# A nanobody at the helix and strand of a stress responsive A/B barrel protein

An arginine on one of the target's helices is the most distinctive residue of this site. Its long side chain offers a flank for aromatic rings and a charged tip for hydrogen bonds and salt bridges. The target is a stress responsive A/B barrel domain-containing protein from Oscillatoriales, possibly a single domain of it, and the binder is a nanobody. All structures and binding effects described here are computed, not measured.

Target sequence: MPKIPLTSLGGLLIVAAFKLGQMNPTVAIASNPEPPSPSEPPVHHIVLIKLQPDVTPEEIEQTIEDNRRLISAIPGVLEVSLGPKARDDREVHLKDYDLGLYVKLSNNADLDIYGPHPNHQEFLARNRSKIANIRVIDFYGE

Starting nanobody: QVQLQESGGGLVQAGGSLRLSCAASGSTDSIDSMGWYRQAPGKQREFVAISSRGGTLYAGSVKGRFTISRDNAKNTVYLQMNSLEPEDTAVYYCNVEVQGKFYWGQGTQVTVSA

Folding the sequences together gives this model.
């Protein structure tokens, strides 16, 4: 009896050939099944960015575009977003930052790929003169 | 908590060479990257070259002419600038990243005459 399921299908799934069985428990697939995940959960990488006082809106737009182009292409990056503060009107809101960066990585080990990756280094090289400081949160999630 | 001392700038004719140096001192136990930026009159500071654990990266305008190198024992980064052109005229700034913080030098002037 195999201890490992060998019939797993992709994350969205299907497709026509798989719909042929009569009483198959069809997986409403589609997509091909993703291989079994590593044992580690995804990591959520959050960066609060304080900008230099003289940074212009045009420069911020370029930083956002650089992020979209460079960071989203790094292996192991599942999601990426960069943008200005949405709210800071409650006492519990952090207030001393200008941009929030979110990166979801497939596992903890991918932080070690992400940091030195050429695209990340190019993003930093193009944008670090705009940055006064950063604060970072890395945590596991589902 | 990181102090940077740049040197090596000056006046040079087009086609010539200069070597910039930047020594980092203070809280330098975990330098993530060291590099060079420049600012020409009336322009914004722009990337030139960086050395990090991920390797080296050059701006397209200097690739093949400039070489970055590091002496990790001295916490010093160098920029060898060959085949200099008048468009390379700028104040050159050393930059060091330590644990996500960026530290900047005071800058050294490089002037390339035609």
């Amino acid at each position: 009896m195999p201890k490992i399921p060998l019939t797993s299908l992709g994350g969205l799934l299907i497709v026509a050939a798989f719909k042929l069985g009569q009483m198959n428990p069809t997986v409403a697939i589609a997509s091909n099944p993703e291989p079994p995940s590593p044992s580690e959960p995804p990591v959520h990488h959050i960066v609060l960015i304080k900008l230099q006082p003289d940074v212009t809106p045009e420069e911020i737009e370029q930083t956002i575009e650089d992020n979209r182009r460079l960071i989203s292409a790094i292996p192991g990056v599942l999601e990426v977003s960069l943008g200005p503060k949405a709210r800071d009107d409650r006492e519990v809101h952090l207030k001393d930052y200008d941009l929030g960066l979110y990166v979801k990585l497939s596992n903890n080990a991918d932080l070690d790929i992400y940091g030195p990756h050429p695209n990340h280094q190019e993003f930093l090289a193009r944008n670090r003169s705009k940055i006064a400081n950063i604060r970072v949160i890395d945590f596991y999630g589902e | 908590q990181v102090q940077l001392q740049e040197s090596g700038g000056g006046l040079v004719q087009a086609g010539g060479s200069l070597r910039l140096s930047c020594a980092a001192s203070g809280s330098t136990d975990s330098i993530d990257s060291m590099g060079w930026y420049r600012q020409a009159p009336g322009k914004q500071r722009e990337f030139v070259a960086i050395s990090s654990r991920g390797g080296t990266l050059y701006a397209g305008s200097v690739k093949g002419r400039f070489t970055i190198s590091r002496d990790n024992a001295k916490n010093t980064v160098y920029l060898q600038m060959n085949s200099l052109e008048p468009e390379d005229t700028a104040v050159y700034y050393c930059n060091v990243e330590v644990q996500g913080k960026f530290y900047w030098g005071q800058g050294t002037q490089v002037t390339v005459s035609a």

Numbering runs sequentially along each chain and follows no antibody scheme. Residues numbered 115 and above always belong to the target. Every change is made in the nanobody, and each design is compared with its parent, the best design up to that point.

In the starting model, the target's Arg128 forms hydrogen bonds with the nanobody's Ser33 and Asn95 and a salt bridge with its Glu97, while Tyr37, Phe102 and Trp104 lie against it. CDR2 meets Gln121 and Glu122 further back along the helix.

## The helix from Gln121 to Arg128

With L57V+N95I, predicted binding weakens sharply. In the parent, Leu57 of CDR2 rests against Glu122, and Asn95 of CDR3 hydrogen-bonds to Arg128. Valine has less reach than leucine, and isoleucine offers the arginine no polar partner. The variant cannot be placed reliably on the target, so its own contacts are unknown.

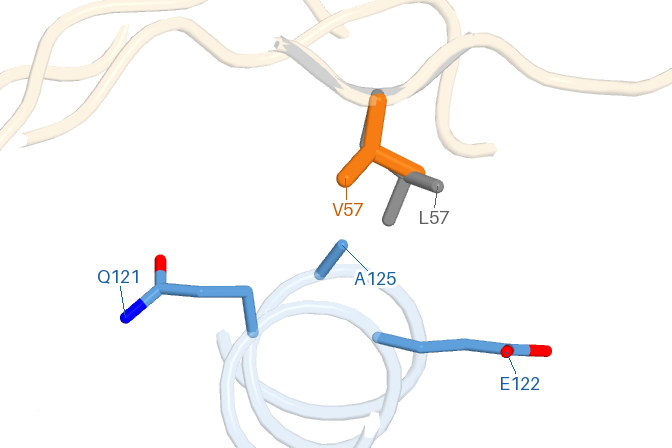
L57V overlaid on the parent's pose near Gln121, Glu122 and Ala125, with the old side chain gray, the new one orange and target residues blue. Each close-up shows one of several predicted models, with close polar atoms joined by dashes; the text counts only contacts that most of the models share.

G54F+F102H probably makes a much worse binder. Gly54 in CDR2 only grazes Pro116, whereas Phe102 in CDR3 lies against Arg128 and Ile131. The smaller, more polar histidine may cover that surface poorly, although no dependable binding mode emerges to separate its effect from that of the added phenylalanine.

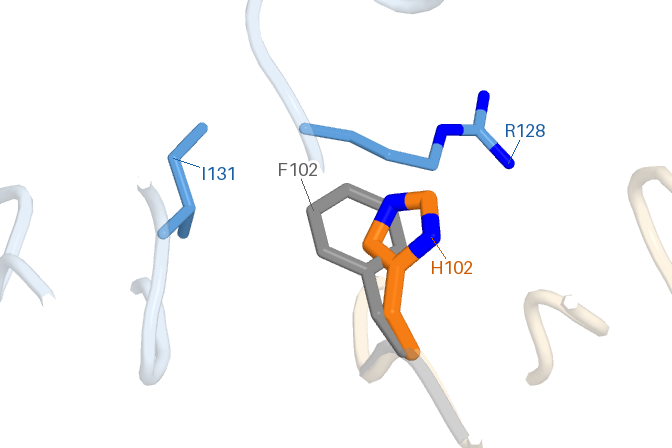
F102H overlaid on the parent's pose beside Arg128 and Ile131.

If S52N+L57F is applied, binding is expected to go down. Both changes enlarge CDR2 side chains facing the helix, where Ser52 hydrogen-bonds to Gln121 and Leu57 meets Glu122. Asparagine can still form hydrogen bonds and phenylalanine is still hydrophobic, so the old contacts offer no clear explanation, and the new arrangement is uncertain.

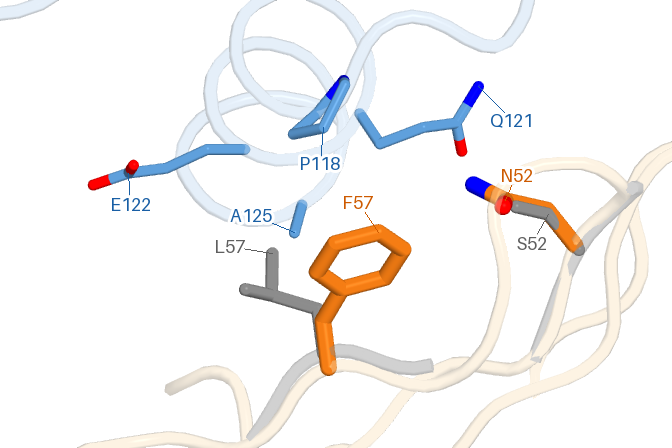
L57F and S52N overlaid on the parent's pose near Pro118, Gln121, Glu122 and Ala125.

With S52T+E97Y, modelled binding falls steeply. Threonine keeps a hydroxyl where Ser52 bonds to Gln121, but tyrosine replaces the CDR3 carboxylate that pairs with Arg128. No convincing complex is found. Either the lost charge or the added bulk could contribute.

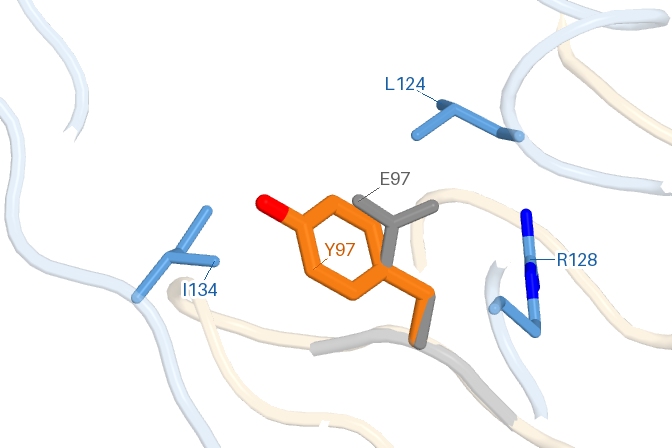
E97Y overlaid on the parent's pose among Leu124, Arg128 and Ile134.

S33A+G54M+L57T is likely a worse binder. Alanine removes the CDR1 hydroxyl that bonds to Arg128, methionine adds a flexible chain near Pro116, and threonine shortens the side chain against Glu122. The lost hydrogen bond is a plausible cost, but the variant's position is unresolved and no change is tested alone.

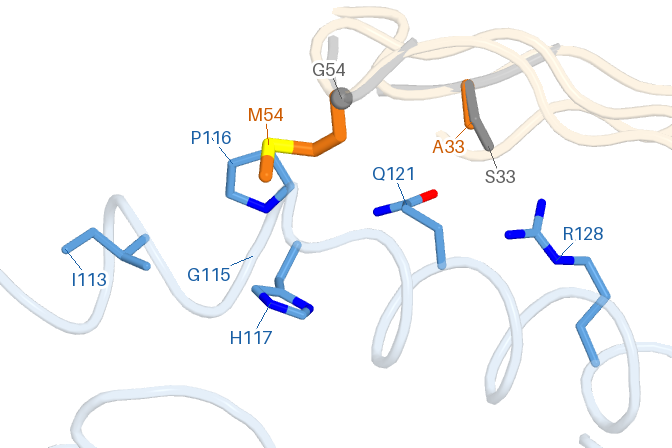
G54M and S33A overlaid on the parent's pose near Gly115, Pro116, Gln121 and Arg128.

## The surroundings of Arg128 and the flanking loops

If G100A+F102K is applied, predicted binding drops a long way. Gly100 in CDR3 lightly touches Ile134, and alanine restricts its backbone freedom. Lysine removes the ring from Arg128 and Ile131 and brings a positive charge toward the arginine. Repulsion is a reasonable inference, though there is no trustworthy model of the complex to confirm it.

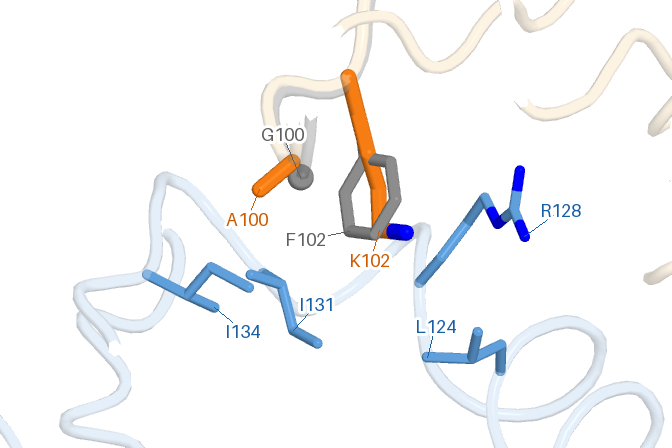
F102K and G100A overlaid on the parent's pose near Leu124, Arg128, Ile131 and Ile134.

With S33R+R53G, expected binding weakens greatly. Arg53 in CDR2 has only a marginal contact with Pro116 to lose. At position 33, however, a small hydrogen-bond partner of Arg128 becomes a large residue of like charge, which may crowd and repel it. The variant finds no well-defined position.

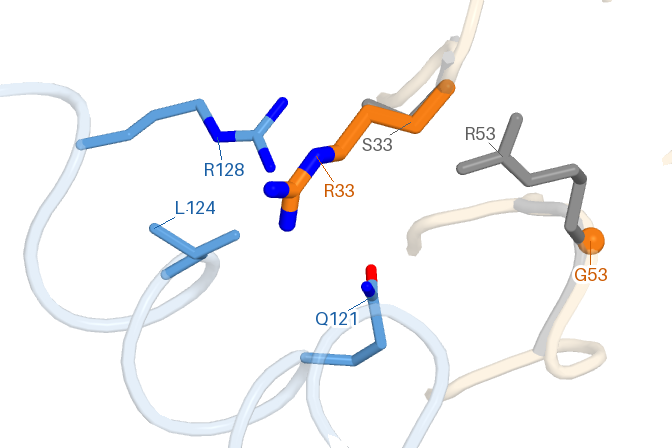
S33R and R53G overlaid on the parent's pose near Gln121, Leu124 and Arg128.

I50E+G54I+F102V is predicted to be a far worse binder, again without a reliable placement. Ile50 in CDR2 skims Arg128, and a glutamate there might offer a charge partner at the price of hydrophobic surface. Isoleucine adds a branched side chain near Pro116, while valine shrinks the cover over Arg128 and Ile131. Every replacement of Phe102 so far accompanies a large loss, suggesting that the ring matters.

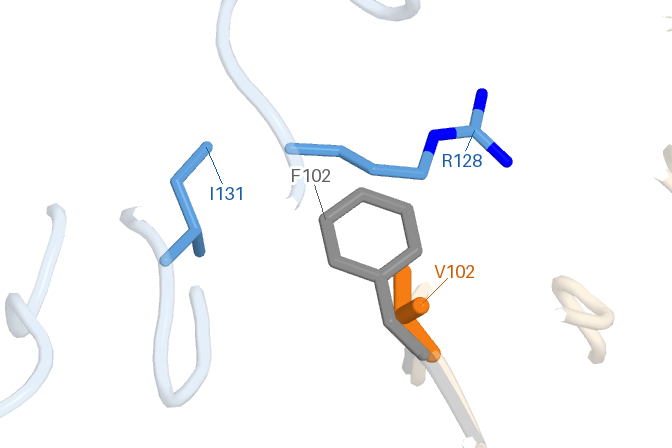
F102V overlaid on the parent's pose beside Arg128 and Ile131.

If L57N+E97F is applied, binding is expected to go down markedly. Asparagine trades the hydrophobic contact with Glu122 for an amide, and phenylalanine cannot make the salt bridge to Arg128. The binding mode is undetermined, but the result resembles the earlier one with a ring at position 97.

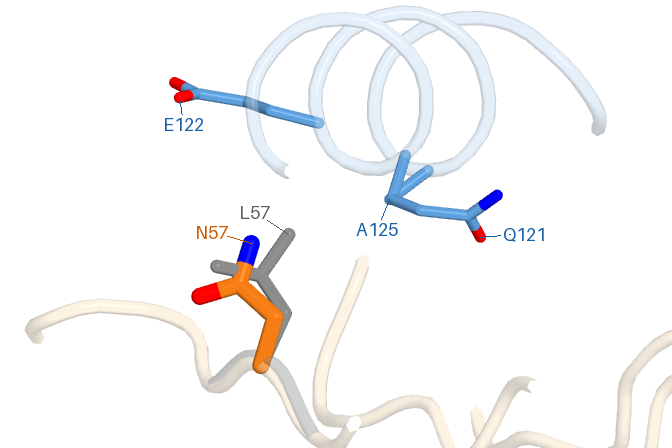
L57N overlaid on the parent's pose near Gln121, Glu122 and Ala125.

## CDR2 at Pro116 and Gln121, CDR3 at the strand

With S52N+L57Y, computed binding weakens. The parent's bond from Ser52 to Gln121 and contact between Leu57 and Glu122 are altered together, as they are in S52N+L57F. No secure pose is obtained, so the result speaks only to this pair in this parent.

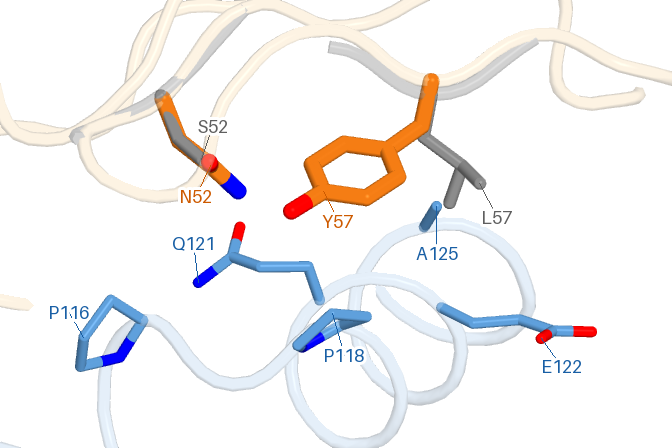
L57Y and S52N overlaid on the parent's pose near Pro116, Pro118, Gln121, Glu122 and Ala125.

G54F+G100F is probably a better binder, and it becomes the parent. Two glycines that hardly reach the target give way to rings: Phe54 settles against Pro116 and Gln121, and Phe100 against Ile134 on the target's strand. Aromatic faces pair well with proline and aliphatic side chains, and the added surface seems to outweigh the loss of Ser52's hydrogen bond to Gln121. Since G54F is tolerated here, F102H becomes the likelier cause of the earlier loss with G54F+F102H.

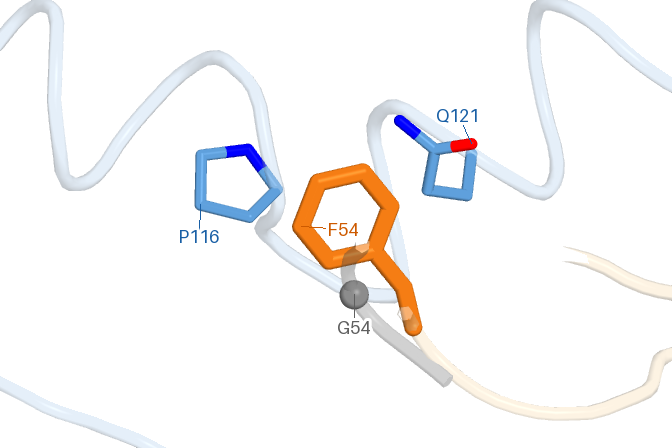
G54F beside Pro116 and Gln121.

If S33Q+F54H is applied, predicted binding goes down sharply. Glutamine is polar but much longer than the serine that bonds to Arg128, and histidine gives Pro116 and Gln121 a less hydrophobic ring. Either could disturb the fit, and the model settles on no clear arrangement.

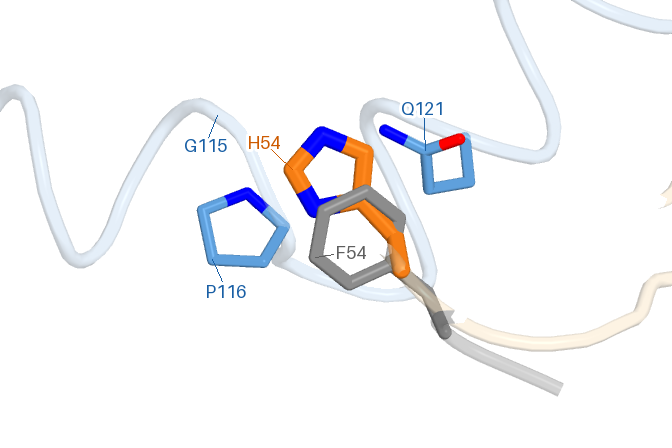
F54H near Gly115, Pro116 and Gln121.

With L57Y+F100G+K101N, predicted binding improves greatly, and all three changes are carried forward. Tyr57 lies against Gln121 and Glu122, as leucine does in the parent. The larger difference is in CDR3. The restored Gly100 exchanges side-chain contact with Ile134 for a hydrogen bond between their backbones. Asn101 brushes Ala132, Asn133 and Arg135, where lysine has no steady contact. Phe102 gains a backbone-to-backbone bond with Ala132 and now touches both that residue and Asn133.

CDR3 thus pairs with the target's strand much as neighbouring strands do in a sheet. This plausibly outweighs the framework contacts lost between Gln44 and the target's Glu59 and between Arg45 and Ser129, although no single change can take the credit.

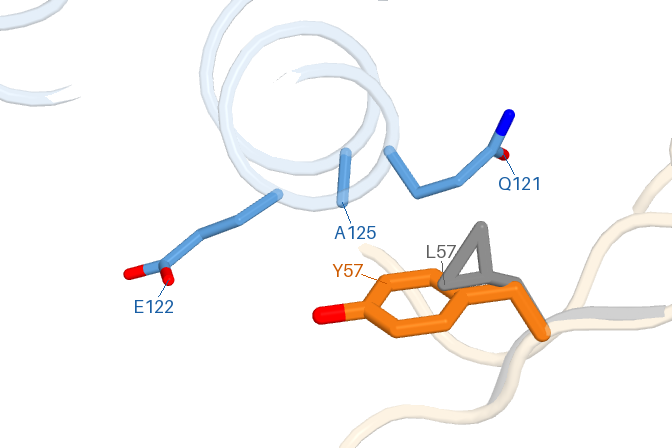
L57Y near Gln121, Glu122 and Ala125, with the previous binder overlaid on the new pose.

Y57L+Q99F probably gives a worse binder. Leu57 keeps the contact with Gln121 but loses the one with Glu122. In CDR3, where Gln99 only skims Arg135, Phe99 makes a backbone hydrogen bond to it, an interaction that needs no ring. The reduced cover of the helix may explain the decline, but a cost from Phe99 cannot be excluded.

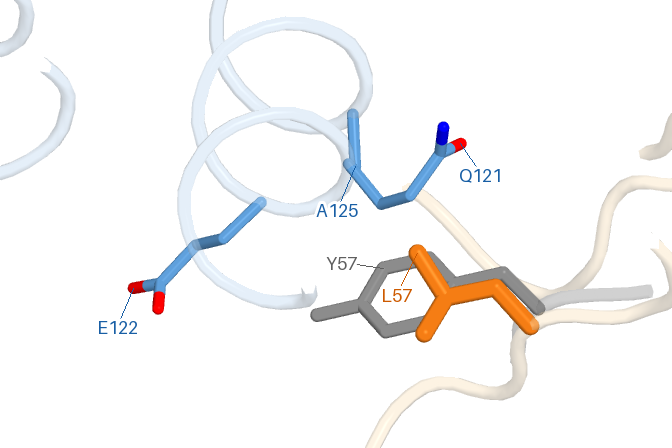
Y57L near Gln121, Glu122 and Ala125.

## Polar partners of the helix and strand

If S52N+V96L is applied, binding is expected to go up, and this design becomes the parent. Ser52 has no steady contact by this stage, and the longer asparagine restores a hydrogen bond to Gln121. Leu96 in CDR3, like the valine it replaces, only grazes Arg128. The pose shifts, bringing Ile50 against Leu124 and Ala125 and giving Gly100 a backbone bond to Asn133. Glu97 loses its salt bridge, and Phe102 its contact with Asn133. S52N appears in two weaker designs above, so its value probably depends on the surrounding residues and pose.

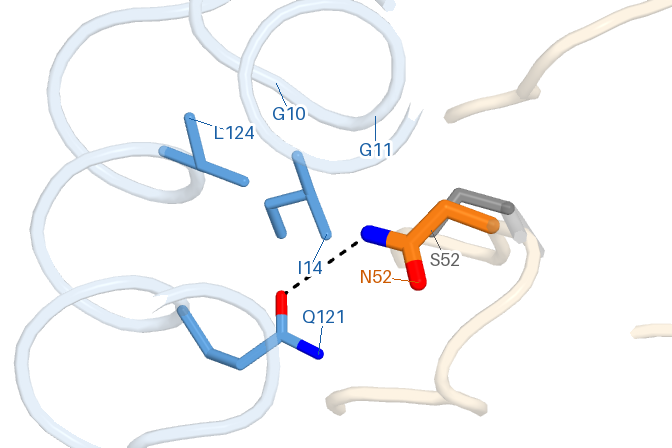
S52N near the target's Gly10, Gly11, Ile14, Gln121 and Leu124, with the previous binder overlaid on the new pose.

With S33Q+E97Y, modelled binding weakens severely, and no credible placement remains. Ser33 still bonds to Arg128 in the parent, but Glu97 only brushes the target's Ser8, Arg128 and Ile134. A lost salt bridge therefore cannot explain this result. Crowding by larger side chains around the arginine would fit both this design and the earlier ones at these positions.

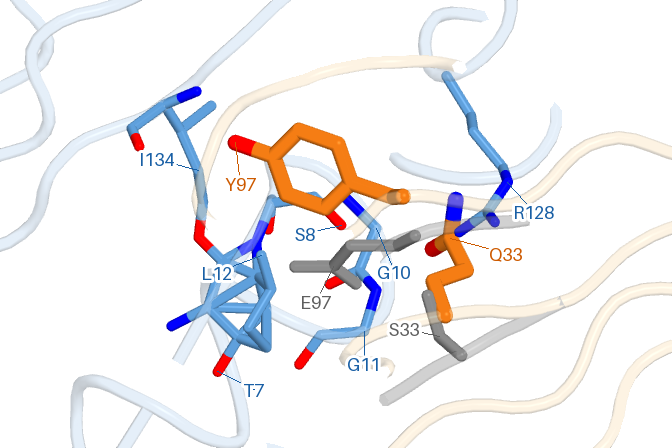
E97Y and S33Q overlaid on the parent's pose near the target's Ser8, Gly10, Gly11, Arg128 and Ile134.

N52R+N101T is expected to be a much worse binder. Both asparagines form hydrogen bonds in the parent, Asn52 to Gln121 and Asn101 to Asn133. Arginine may be too long for the first site and threonine too short for the second, though the variant's geometry is too uncertain to tell.

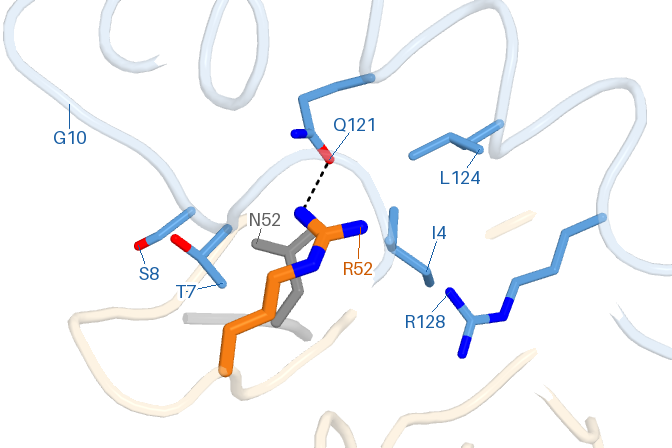
N52R near the target's Ser8, Gly10, Gln121, Leu124 and Arg128.

## What the target wants from a binder

The best design carries S52N+G54F+L57Y+V96L+K101N relative to the start. It is predicted to bind far better, and its interface is modelled with confidence.

Final nanobody: QVQLQESGGGLVQAGGSLRLSCAASGSTDSIDSMGWYRQAPGKQREFVAISNRFGTYYAGSVKGRFTISRDNAKNTVYLQMNSLEPEDTAVYYCNLEVQGNFYWGQGTQVTVSA

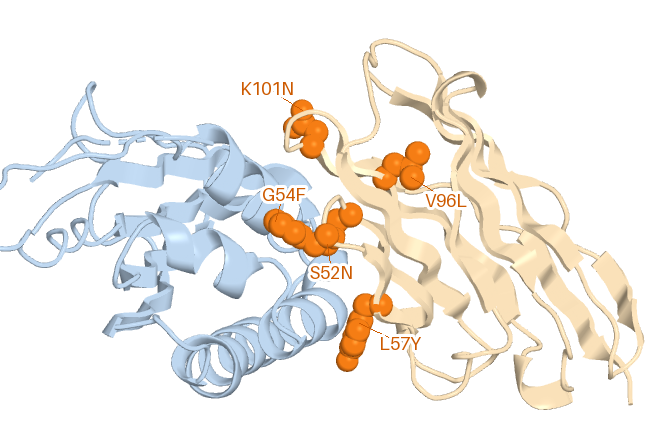
The whole final complex, with the target pale blue, the nanobody pale orange and side chains that differ from the start shown as orange spheres.

At Arg128, the predictions favor compact polar partners, Ser33 and Asn95, with Phe102 and the framework's Tyr37 providing aromatic cover. Along the rest of the helix, they favor hydrophobic surface from Phe47 and Ile50 around Ala125, Trp104 at Ser129, and Tyr57 across Gln121, Glu122 and Ala125. Phe54 covers Gly115 and Pro116, and in this setting Asn52 supplies an amide for Gln121.

At the strand from Ala132 to Arg135, the predictions favor backbone hydrogen bonds from CDR3 residues 99, 100 and 102, with glycine at 100 and asparagine at 101 to meet Asn133.

They disfavor replacing Ser33, Asn95 or Phe102, placing a ring at 97, shortening residue 57, and bringing positive charge close to Arg128. Because every design combines changes, these preferences are inferences, firmest where the same pattern recurs with different partners.